# Substitutions in an antibody Fv against an ABM domain-containing protein

The target was an ABM domain-containing protein from Alphaproteobacteria.

Target sequence: MKKLSIIRFKPKPEHYGEFVKSLKHFISLPDRKGIVDSFIMTKDEEVFSIVVRHADQLESDSKQGVEYLNTVRHMLQEYNEIDRHTIPLTGDLVE

Starting Fv, numbered sequentially along each chain: VH: QVQLVESGGGVVQPGGSLRLSCAASGFTFSDYSMHWVRQVPGKGLEWVAIISAEGDITYYADSVQGRFTISRDNSKKTLFLRMNSLRAEDTAVYYCAKILDEGKGGFYWGQGTLVTVSS VL: DIQMTQSPSTLSASVGDRVTITCRASQGIQKMLAWYQQKPGKAPKLLIYKASSLESGVPSRFSGSGSGTEFTLTITSLQPEDFATYYCQQYYDSYTFGQGTKVEIK

A model of the two together, with the target as the first chain:
């Protein structure tokens, strides 16, 4: 079974190039097993990380994602007090 | 008044090494990612490397990957670039650069230091 | 890497002229573009950020426009101190620079 995640970020303009480069590096890390596909999309100064992965890797990948997020929070604007620096959405992939 | 002062440039033979330094003042150094950018005399600009504010994340241009090391000492407000296995094409003026804050983007630049790689 | 192509490479102009320099990105970069002025022996100086925002202390005769892949820098009345080389730079995905446009006195 495959899961699809969409992770939204809103980088600070002064950190934008640095953030996109860091995200590209993170999604290319060789120890991220179970990744089927990965994409980066931008719209209205937001950056969207889109990942398709096997469901049995979701917990491990999510933990790695939180660790990554903590290293880049200073580059990001907050959406609000609850979501803070990212808005995630994960669901089942319809094939 | 942001000031960035580079030093350590000079003449070195191919295959040699140099360490550049950049002394920073006029801002909270530890809050900012720092960069090196180089310019071949009479030619264009090339971004070289970035180091995160905490110093734990670094990225390099492909042209220098594996040969150059960016580092920083936040207590001394100093940025470094160690250059190994230097080649003739590394000859350039090397600039220390700081990102602008306040939602702007772009760089503030130091005065530069010349590195010449020559036999 | 995102390639930045400036045109023209060299431009001859007189004081008082309107000067336009273009910069094209190999892919969309939204408005993550900066313009710099560089005089011989000096470091580049920021003129425009976010494609069209004027940096503090930069004369209002400088303006920037564009989004996506096509950008322009305009000087509406060239002054003697504006003879310099101008660079565009994207900061959308890492950093790359145009090859420069030298503005020379005619």
């Amino acid at each position: 079974m495959k899961k699809l995640s969409i992770i939204r970020f809103k980088p600070k303009p002064e950190h934008y190039g640095e953030f996109v480069k860091s995200l590209k590096h993170f999604i290319s890390l060789p120890d991220r097993k179970g990744i089927v596909d990965s994409f980066i999309m931008t719209k209205d100064e937001e950056v969207f990380s889109i990942v398709v992965r096997h469901a049995d890797q979701l917990e491990s990948d999510s933990k790695q994602g939180v660790e990554y997020l903590n290293t880049v929070r200073h580059m990001l604007q907050e959406y609000n007090e609850i979501d803070r620096h990212t808005i995630p959405l994960t669901g089942d992939l319809v094939e | 008044q942001v000031q960035l002062v580079e030093s350590g440039g000079g003449v070195v033979q191919p295959g040699g090494s140099l360490r550049l330094s950049c002394a920073a003042s006029g801002f909270t150094f530890s809050d900012y990612s720092m960069h090196w950018v180089r310019q071949v005399p009479g030619k264009g600009l090339e971004w070289v490397a970035i180091i995160s504010a905490e110093g734990d994340i670094t990225y390099y241009a492909d042209s220098v990957q594996g040969r150059f090391t960016i580092s920083r000492d936040n207590s001394k407000k100093t940025l470094f670039l160690r250059m190994n296995s230097l080649r003739a094409e590394d000859t350039a003026v090397y600039y220390c650069a700081k990102i602008l804050d306040e939602g702007k983007g772009g760089f503030y630049w130091g005065q530069g230091t010349l590195v010449t790689v020559s036999s | 890497d995102i390639q930045m192509t400036q045109s023209p490479s060299t431009l001859s102009a007189s004081v008082g002229d309107r000067v336009t320099i273009t910069c094209r990105a190999s892919q969309g970069i939204q408005k993550m573009l900066a313009w710099y002025q560089q005089k011989p022996g000096k470091a580049p100086k920021l003129l425009i950020y976010k494609a069209s925002s004027l940096e503090s202390g930069v004369p209002s005769r400088f303006s920037g426009s564009g989004s996506g892949t096509e950008f322009t820098l305009t000087i509406t009345s060239l002054q003697p101190e504006d003879f310099a080389t101008y660079y565009c730079q994207q900061y959308y995905d890492s950093y790359t620079f145009g090859q420069g446009t030298k503005v020379e006195i005619k």

All structures and binding effects described here were inferred by computation, not observed in experiments.

## VH I57V and VL S94N

The first candidate, VH I57V with VL S94N, was predicted to weaken binding greatly, so the starting design remained the reference. VH I57 had only grazed target T71, while VL S94 had shared a backbone hydrogen bond with target G17. The candidate could not be placed reliably on the target, leaving the cause unclear.

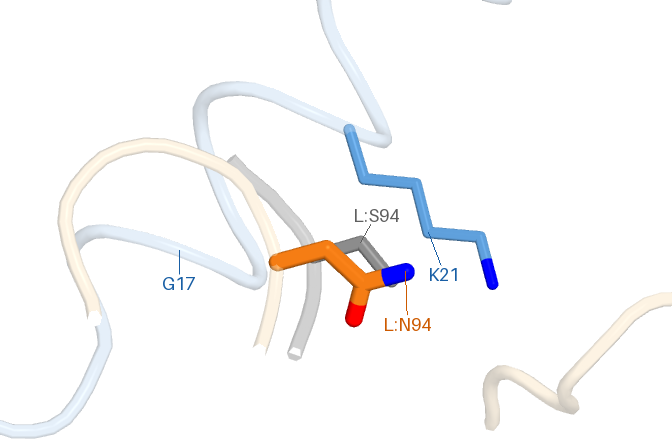
VL S94N beside target G17 and K21, with the old side chain gray, the new one orange and target residues blue. Each close-up shows one of several predicted models, with close polar atoms joined by dashes; the text goes by what most predictions agree on, which may be fewer bonds.

## VH I50L and VH Y59F

Pairing VH I50L with VH Y59F was predicted to boost binding, and both were carried forward. VH L50 rested against target E18 as isoleucine had, and VH F59 kept the ring's contacts with target K21, S22 and H25. The tyrosine hydroxyl therefore seemed dispensable, although the unchanged contacts did not explain the gain.

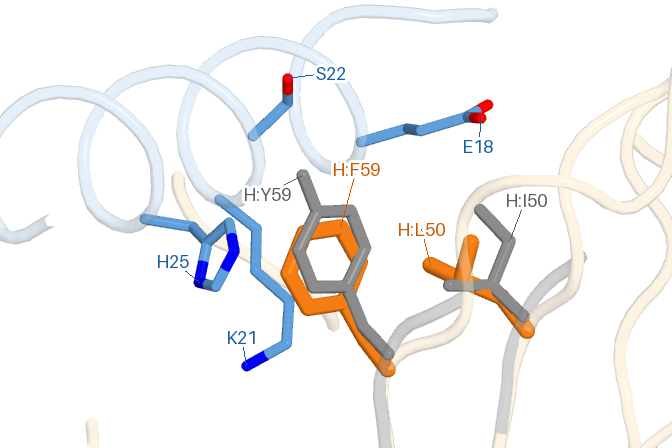
VH Y59F and I50L with target E18, K21, S22 and H25.

## VH S52F and VL M32Y

With VH S52F and VL M32Y, predicted affinity increased, making this candidate the reference. VH S52 had hardly reached target E18, whereas phenylalanine lay against target M75, a good nonpolar partner for a ring. VL Y32 kept methionine's contact with target Y16 and exchanged target E45 for P13.

Elsewhere, VH H35 gained packing and a hydrogen bond with target E18, and VH I99 traded target H15 for E18. Either new ring may have helped by burying nonpolar surface.

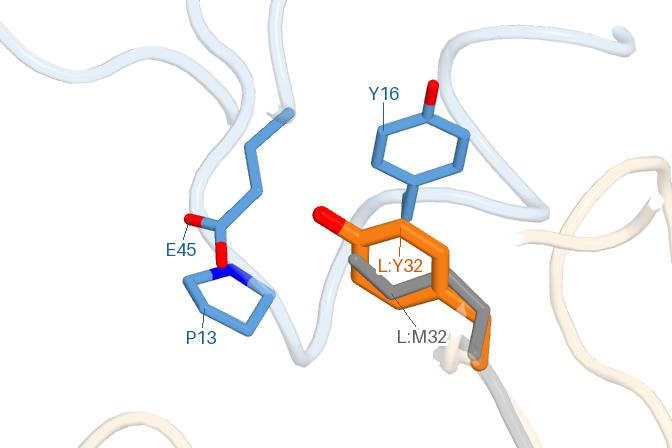
VL M32Y with target P13, Y16 and E45.

## VH F59K, VH I99R and VL Y92I

The combination of VH F59K, VH I99R and VL Y92I came out far behind in the prediction, with no dependable bound structure. In the reference, VH F59 covered target K21, S22 and H25, and VH I99 met target E14 and E18. VL Y92 lay against target Y16 and T42, hydrogen bonding to the latter. Isoleucine could not supply that side-chain bond, and lysine may have been repelled by target K21.

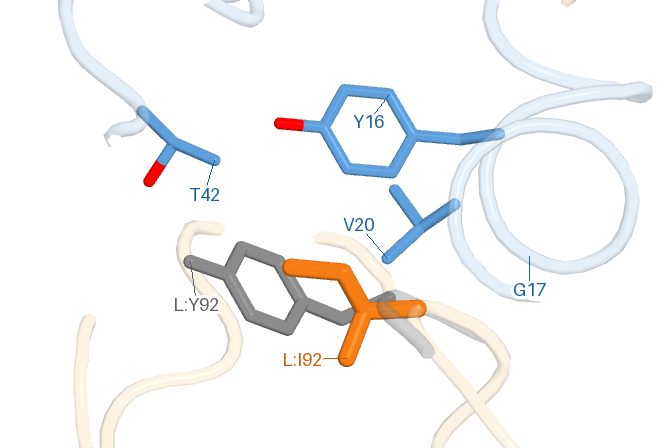
VL Y92I overlaid on the reference pose, with target Y16, G17, V20 and T42.

## VL K50Y and VL Y91F

Together, VL K50Y and VL Y91F were predicted to diminish binding and were dropped. VL K50 had leaned on target P13, but tyrosine only brushed target E45. VL F91 preserved the backbone hydrogen bond to target G17, which needed no hydroxyl. The contacts did not settle which substitution carried the cost.

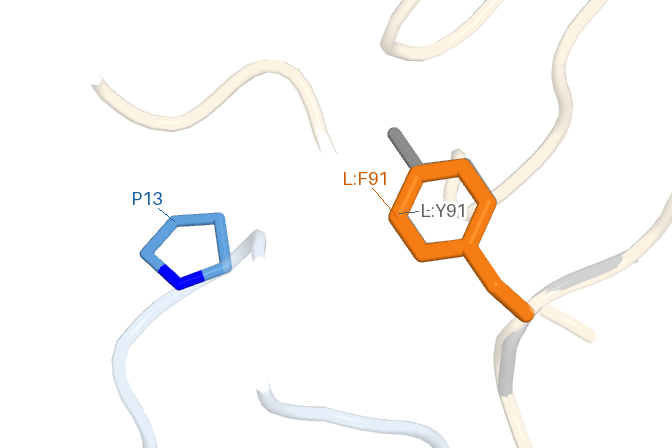
VL Y91F with target P13.

## VH K104Q and VL Y92E

Predicted affinity decreased sharply with VH K104Q and VL Y92E, and the binding geometry became uncertain. VH K104 had been marginal, skimming target P13 and E14. The likelier cause was exchanging the VL Y92 ring, which covered target Y16 and T42, for a charged group that is costly to bury.

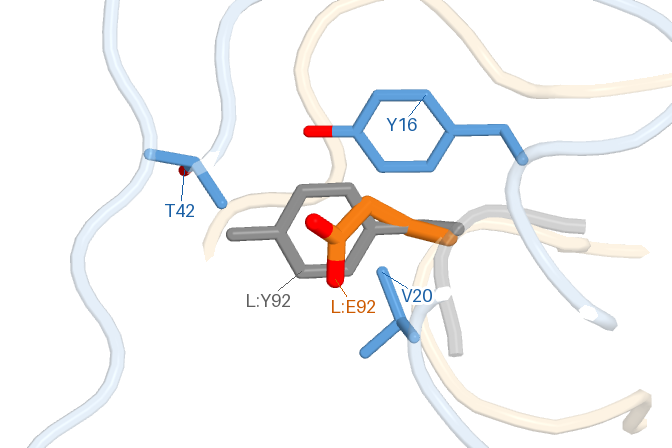
VL Y92E overlaid on the reference pose, with target Y16, V20 and T42.

## VH L50K and VL Y92L

VH L50K plus VL Y92L was predicted to be very harmful, and no trustworthy complex emerged. VH L50 had sat against target E18, so lysine might have looked complementary, but a salt bridge needs suitable geometry to repay the loss of surrounding water. Leucine at VL 92 was hydrophobic, yet lacked the ring and hydroxyl that tyrosine had offered target Y16 and T42.

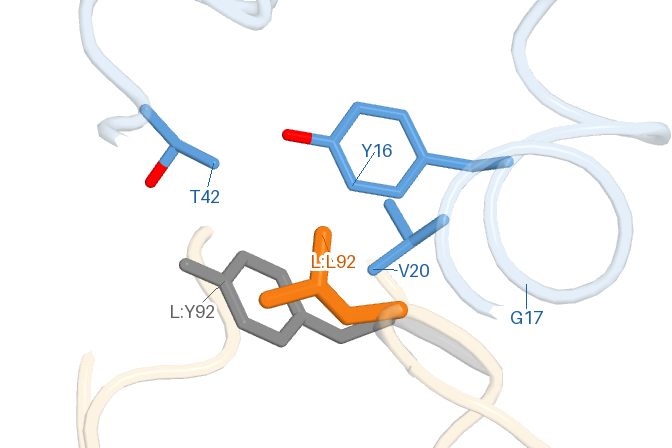
VL Y92L overlaid on the reference pose, with target Y16, G17, V20 and T42.

## VH D101N and VL K50M

VH D101N and VL K50M left predicted affinity about the same and were not kept. VH 101 stayed at the fringe of target E14, VL M50 touched target P13 more lightly than lysine had, and VH H35 lost its hydrogen bond to target E18. Neither removed charge appeared essential.

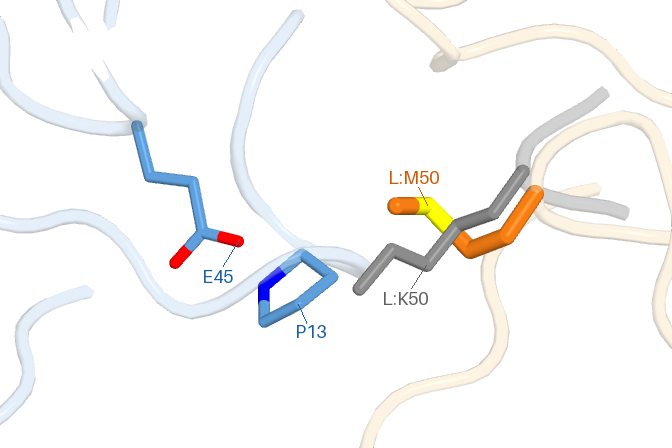
VL K50M with target P13 and E45.

## VH E54I, VH D101L and VL Y95F

The candidate carrying VH E54I, VH D101L and VL Y95F came out ahead in the prediction and became the reference. VH E54 had lacked a steady partner, while isoleucine just reached target H74. VH L101 settled against target E14, and VL F95 added target G17 to its contact with E18. VH F52 also gained target S22, though VH I99 lost target E18.

Closer packing and less negative charge facing an acidic helix were both plausible contributors.

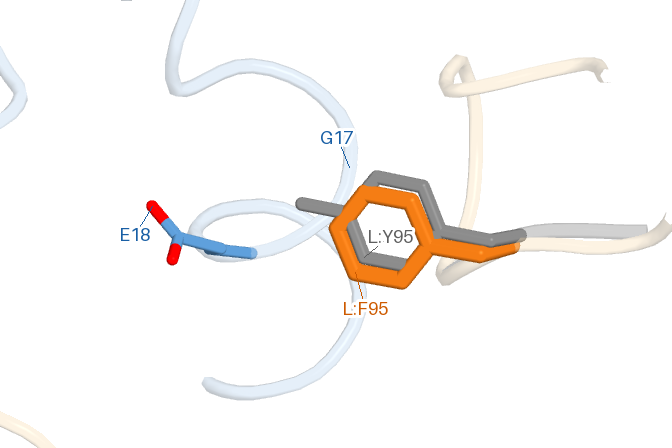
VL Y95F with target G17 and E18.

## VL Q30R and VL S94D

Introducing VL Q30R and VL S94D was predicted to weaken binding severely. VL Q30 had loosely bordered target Y16 and T42 through E45, whereas arginine lay against target D44 and hydrogen bonded to its backbone. VL D94 formed a salt bridge with target K21, replacing serine's packing there and its backbone bond to target G17. Those losses may have outweighed the attractive new interactions.

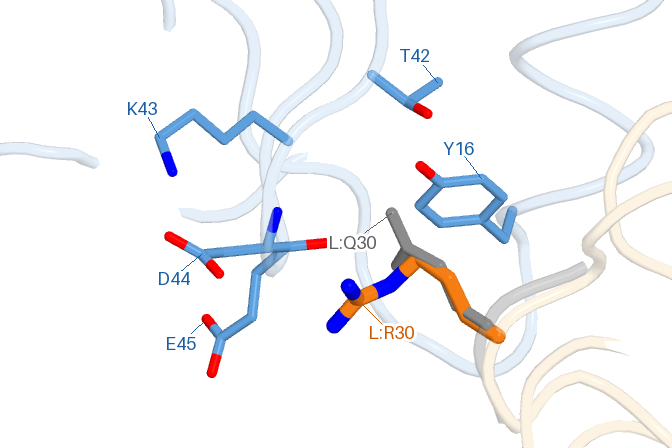
VL Q30R with target Y16, T42, K43, D44 and E45.

## VH F59Y, VH G105D and VL S94P

With VH F59Y, VH G105D and VL S94P, predicted affinity decreased steeply, and the Fv had no reliable placement. Tyrosine at VH 59 had already fitted in the starting design, making the other substitutions more suspect. Proline removed the backbone NH at VL 94, a residue that had bonded to the backbone of target G17. VH D105 added an acid where glycine had skirted target E14.

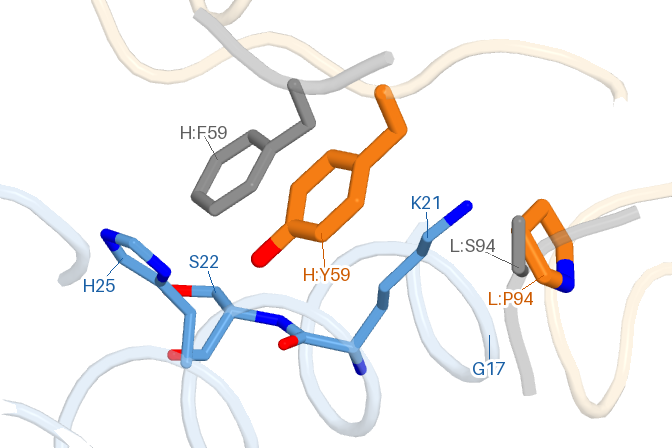
VH F59Y and VL S94P with target G17, K21, S22 and H25.

## VH I99L and VL D93S

The pair VH I99L and VL D93S came out far behind in the prediction, without a credible binding mode. VL D93 had contacted target V20 and formed a salt bridge with target K24, which neutral serine could not reproduce. Leucine's different branching may also have disturbed the fit of VH 99 against target E14.

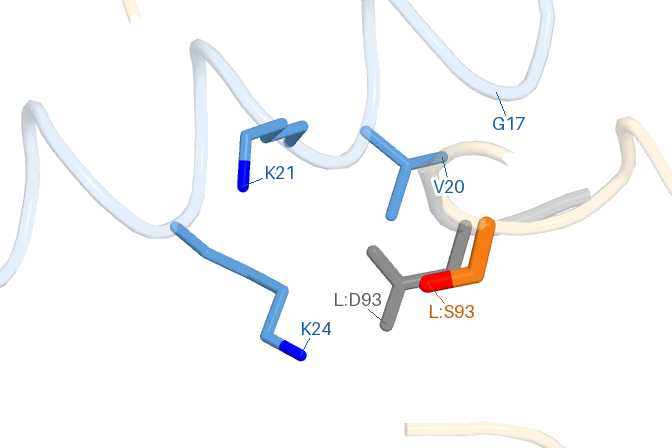
VL D93S with target G17, V20, K21 and K24.

## VH S33D and VH L101R

VH S33D with VH L101R was predicted to strengthen binding, and both entered the reference. VH S33 had only brushed target E18, H74 and M75. Aspartate fitted against E18 and H74 and hydrogen bonded to the histidine, which may have offset having its negative charge close to E18.

VH R101 made only glancing contact with target E14 and H15, although its charge may have suited the acidic surroundings. VH I99 also regained target E18.

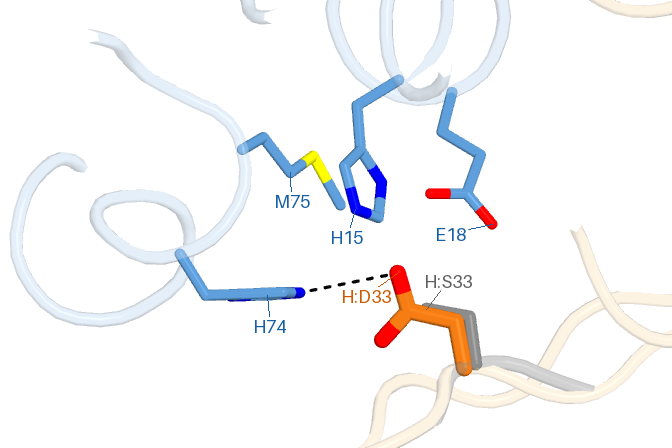
VH S33D with target H15, E18, H74 and M75.

## VH I99T, VH R101E and VH G103I

Combining VH I99T, R101E and G103I was predicted to diminish binding greatly. VH T99 kept only traces of isoleucine's packing against target E14 and E18, and VH I103 lost glycine's backbone hydrogen bond to E14. VH E101 put a like charge near that same glutamate. CDR-H3 seemed to have loosened its hold on the helix.

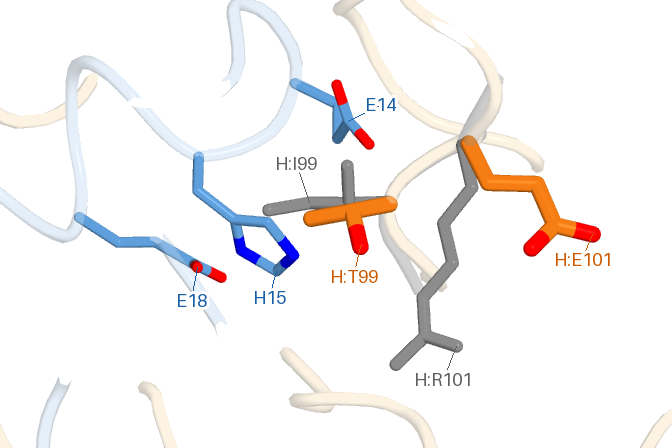
VH I99T and R101E with target E14, H15 and E18.

## VL Y91W and VL Y92W

The double substitution VL Y91W and Y92W was predicted to be highly harmful. VL W91 kept the backbone bond to target G17 and added a hydrogen bond to the backbone of target P13. VL W92 still covered target Y16 and T42, but both it and VL Q30 lost their hydrogen bonds to T42. Aromatic bulk apparently could not replace that polar pairing, though crowding was also possible.

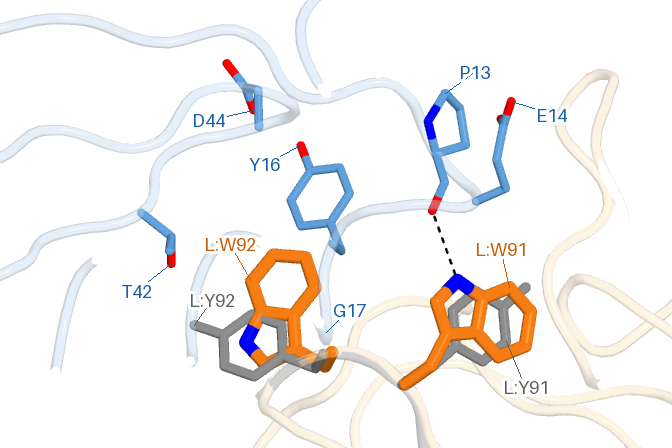
VL Y92W and Y91W with target P13, E14, Y16, G17, T42 and D44.

## VH L50Y and VL Y32F

VH L50Y and VL Y32F were predicted to be harmless but offered no clear gain, so the reference stood. VH Y50 kept contact with target E18 and hydrogen bonded to its backbone, while VL F32 held target P13 and Y16 and added E45. VH F52 gained target T71 and H74, and VL Q30 shifted its hydrogen bond from the backbone of target D44 to that of E45. Extra contacts alone did not raise predicted affinity.

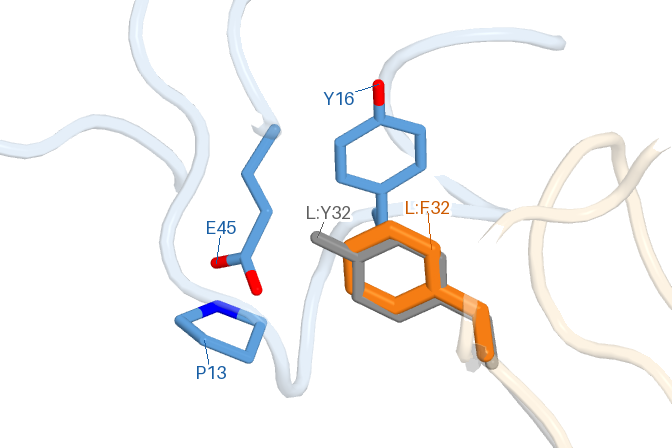
VL Y32F with target P13, Y16 and E45.

## VL D93E and VL S94T

For VL D93E with VL S94T, predicted affinity decreased greatly. VL E93 retained target V20 and the salt bridge to K24, and VL T94 retained target K21 and the backbone bond to G17. Only the contact between VH W47 and target K21 disappeared, which hardly explained so large a drop. This loop may have had little room for extra carbons.

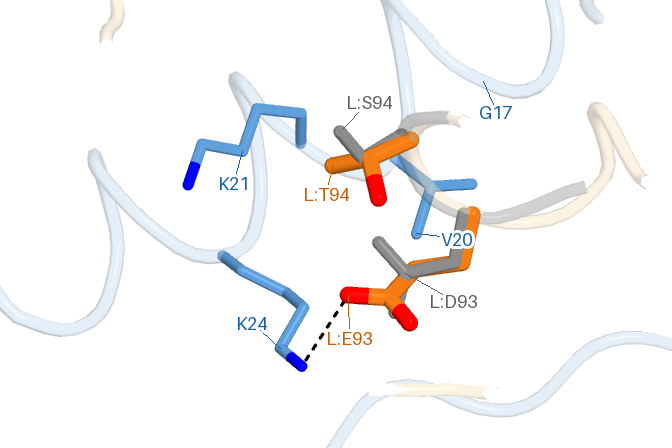
VL D93E and S94T with target G17, V20, K21 and K24.

## VH L50I and VH I54K

VH L50I and VH I54K came out about level in the prediction and were not adopted. VH I50 met target E18 as leucine had, while VH K54 gave up isoleucine's contact with target H74. VH F52 picked up that histidine, perhaps compensating. VH I99 also moved from target E18 to H15, and VL F95 lost target G17.

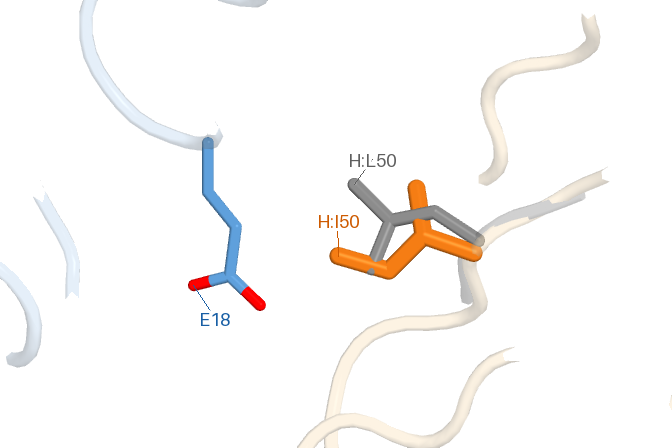
VH L50I with target E18.

## The overall best design and what this target wants

The best design carried VH S33D, I50L, S52F, E54I, Y59F and D101R, together with VL M32Y and Y95F. It came out far ahead of the start in the prediction, with a confidently modelled interface.

Final sequence: VH: QVQLVESGGGVVQPGGSLRLSCAASGFTFSDYDMHWVRQVPGKGLEWVALIFAIGDITFYADSVQGRFTISRDNSKKTLFLRMNSLRAEDTAVYYCAKILREGKGGFYWGQGTLVTVSS VL: DIQMTQSPSTLSASVGDRVTITCRASQGIQKYLAWYQQKPGKAPKLLIYKASSLESGVPSRFSGSGSGTEFTLTITSLQPEDFATYYCQQYYDSFTFGQGTKVEIK

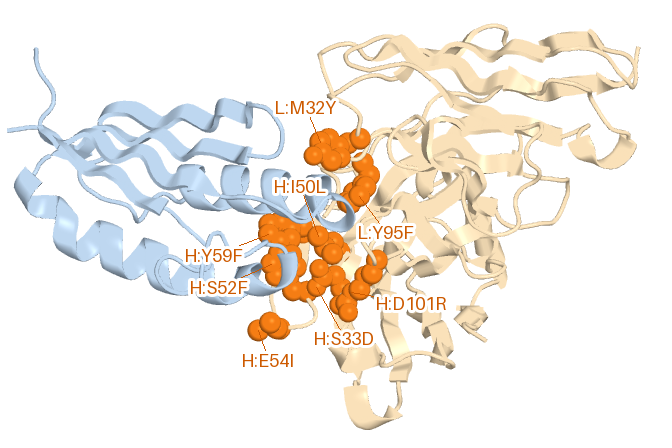
The whole final complex, with the target pale blue, the binder pale orange and side chains that differ from the start as orange spheres.

The predictions favored keeping VL 91 to 94 intact. VL Y91 and S94 made backbone bonds to target G17, VL Y92 supplied a ring and hydroxyl for target Y16 and T42, and VL D93 offered a short acid to target K24. They also favored retaining branched, nonpolar VH I99 against target E14 and E18, and VH G103 for its backbone bond to E14. Every candidate altering VL 92, 93, 94 or VH 99 fell far behind, although none changed those positions alone.

Predicted gains came around that core. The favored combinations placed rings at VH 52 against target V72 and M75, at VH 59 along target K21, S22 and H25, at VL 32 against target P13 and Y16, and at VL 95 over target G17 and E18. They also included hydrogen bonds from VH D33 to target H74 and from VH H35 to target E18. VH 50 accepted leucine, isoleucine or tyrosine, and VH 54 and 101 tolerated varied chemistry.

On this evidence, the predictions favored uncharged packing residues at VH 50 and 59, and argued against adding acids to CDR-H3 near target E14, enlarging VL 91 to 94, or trading a backbone hydrogen bond for a new salt bridge.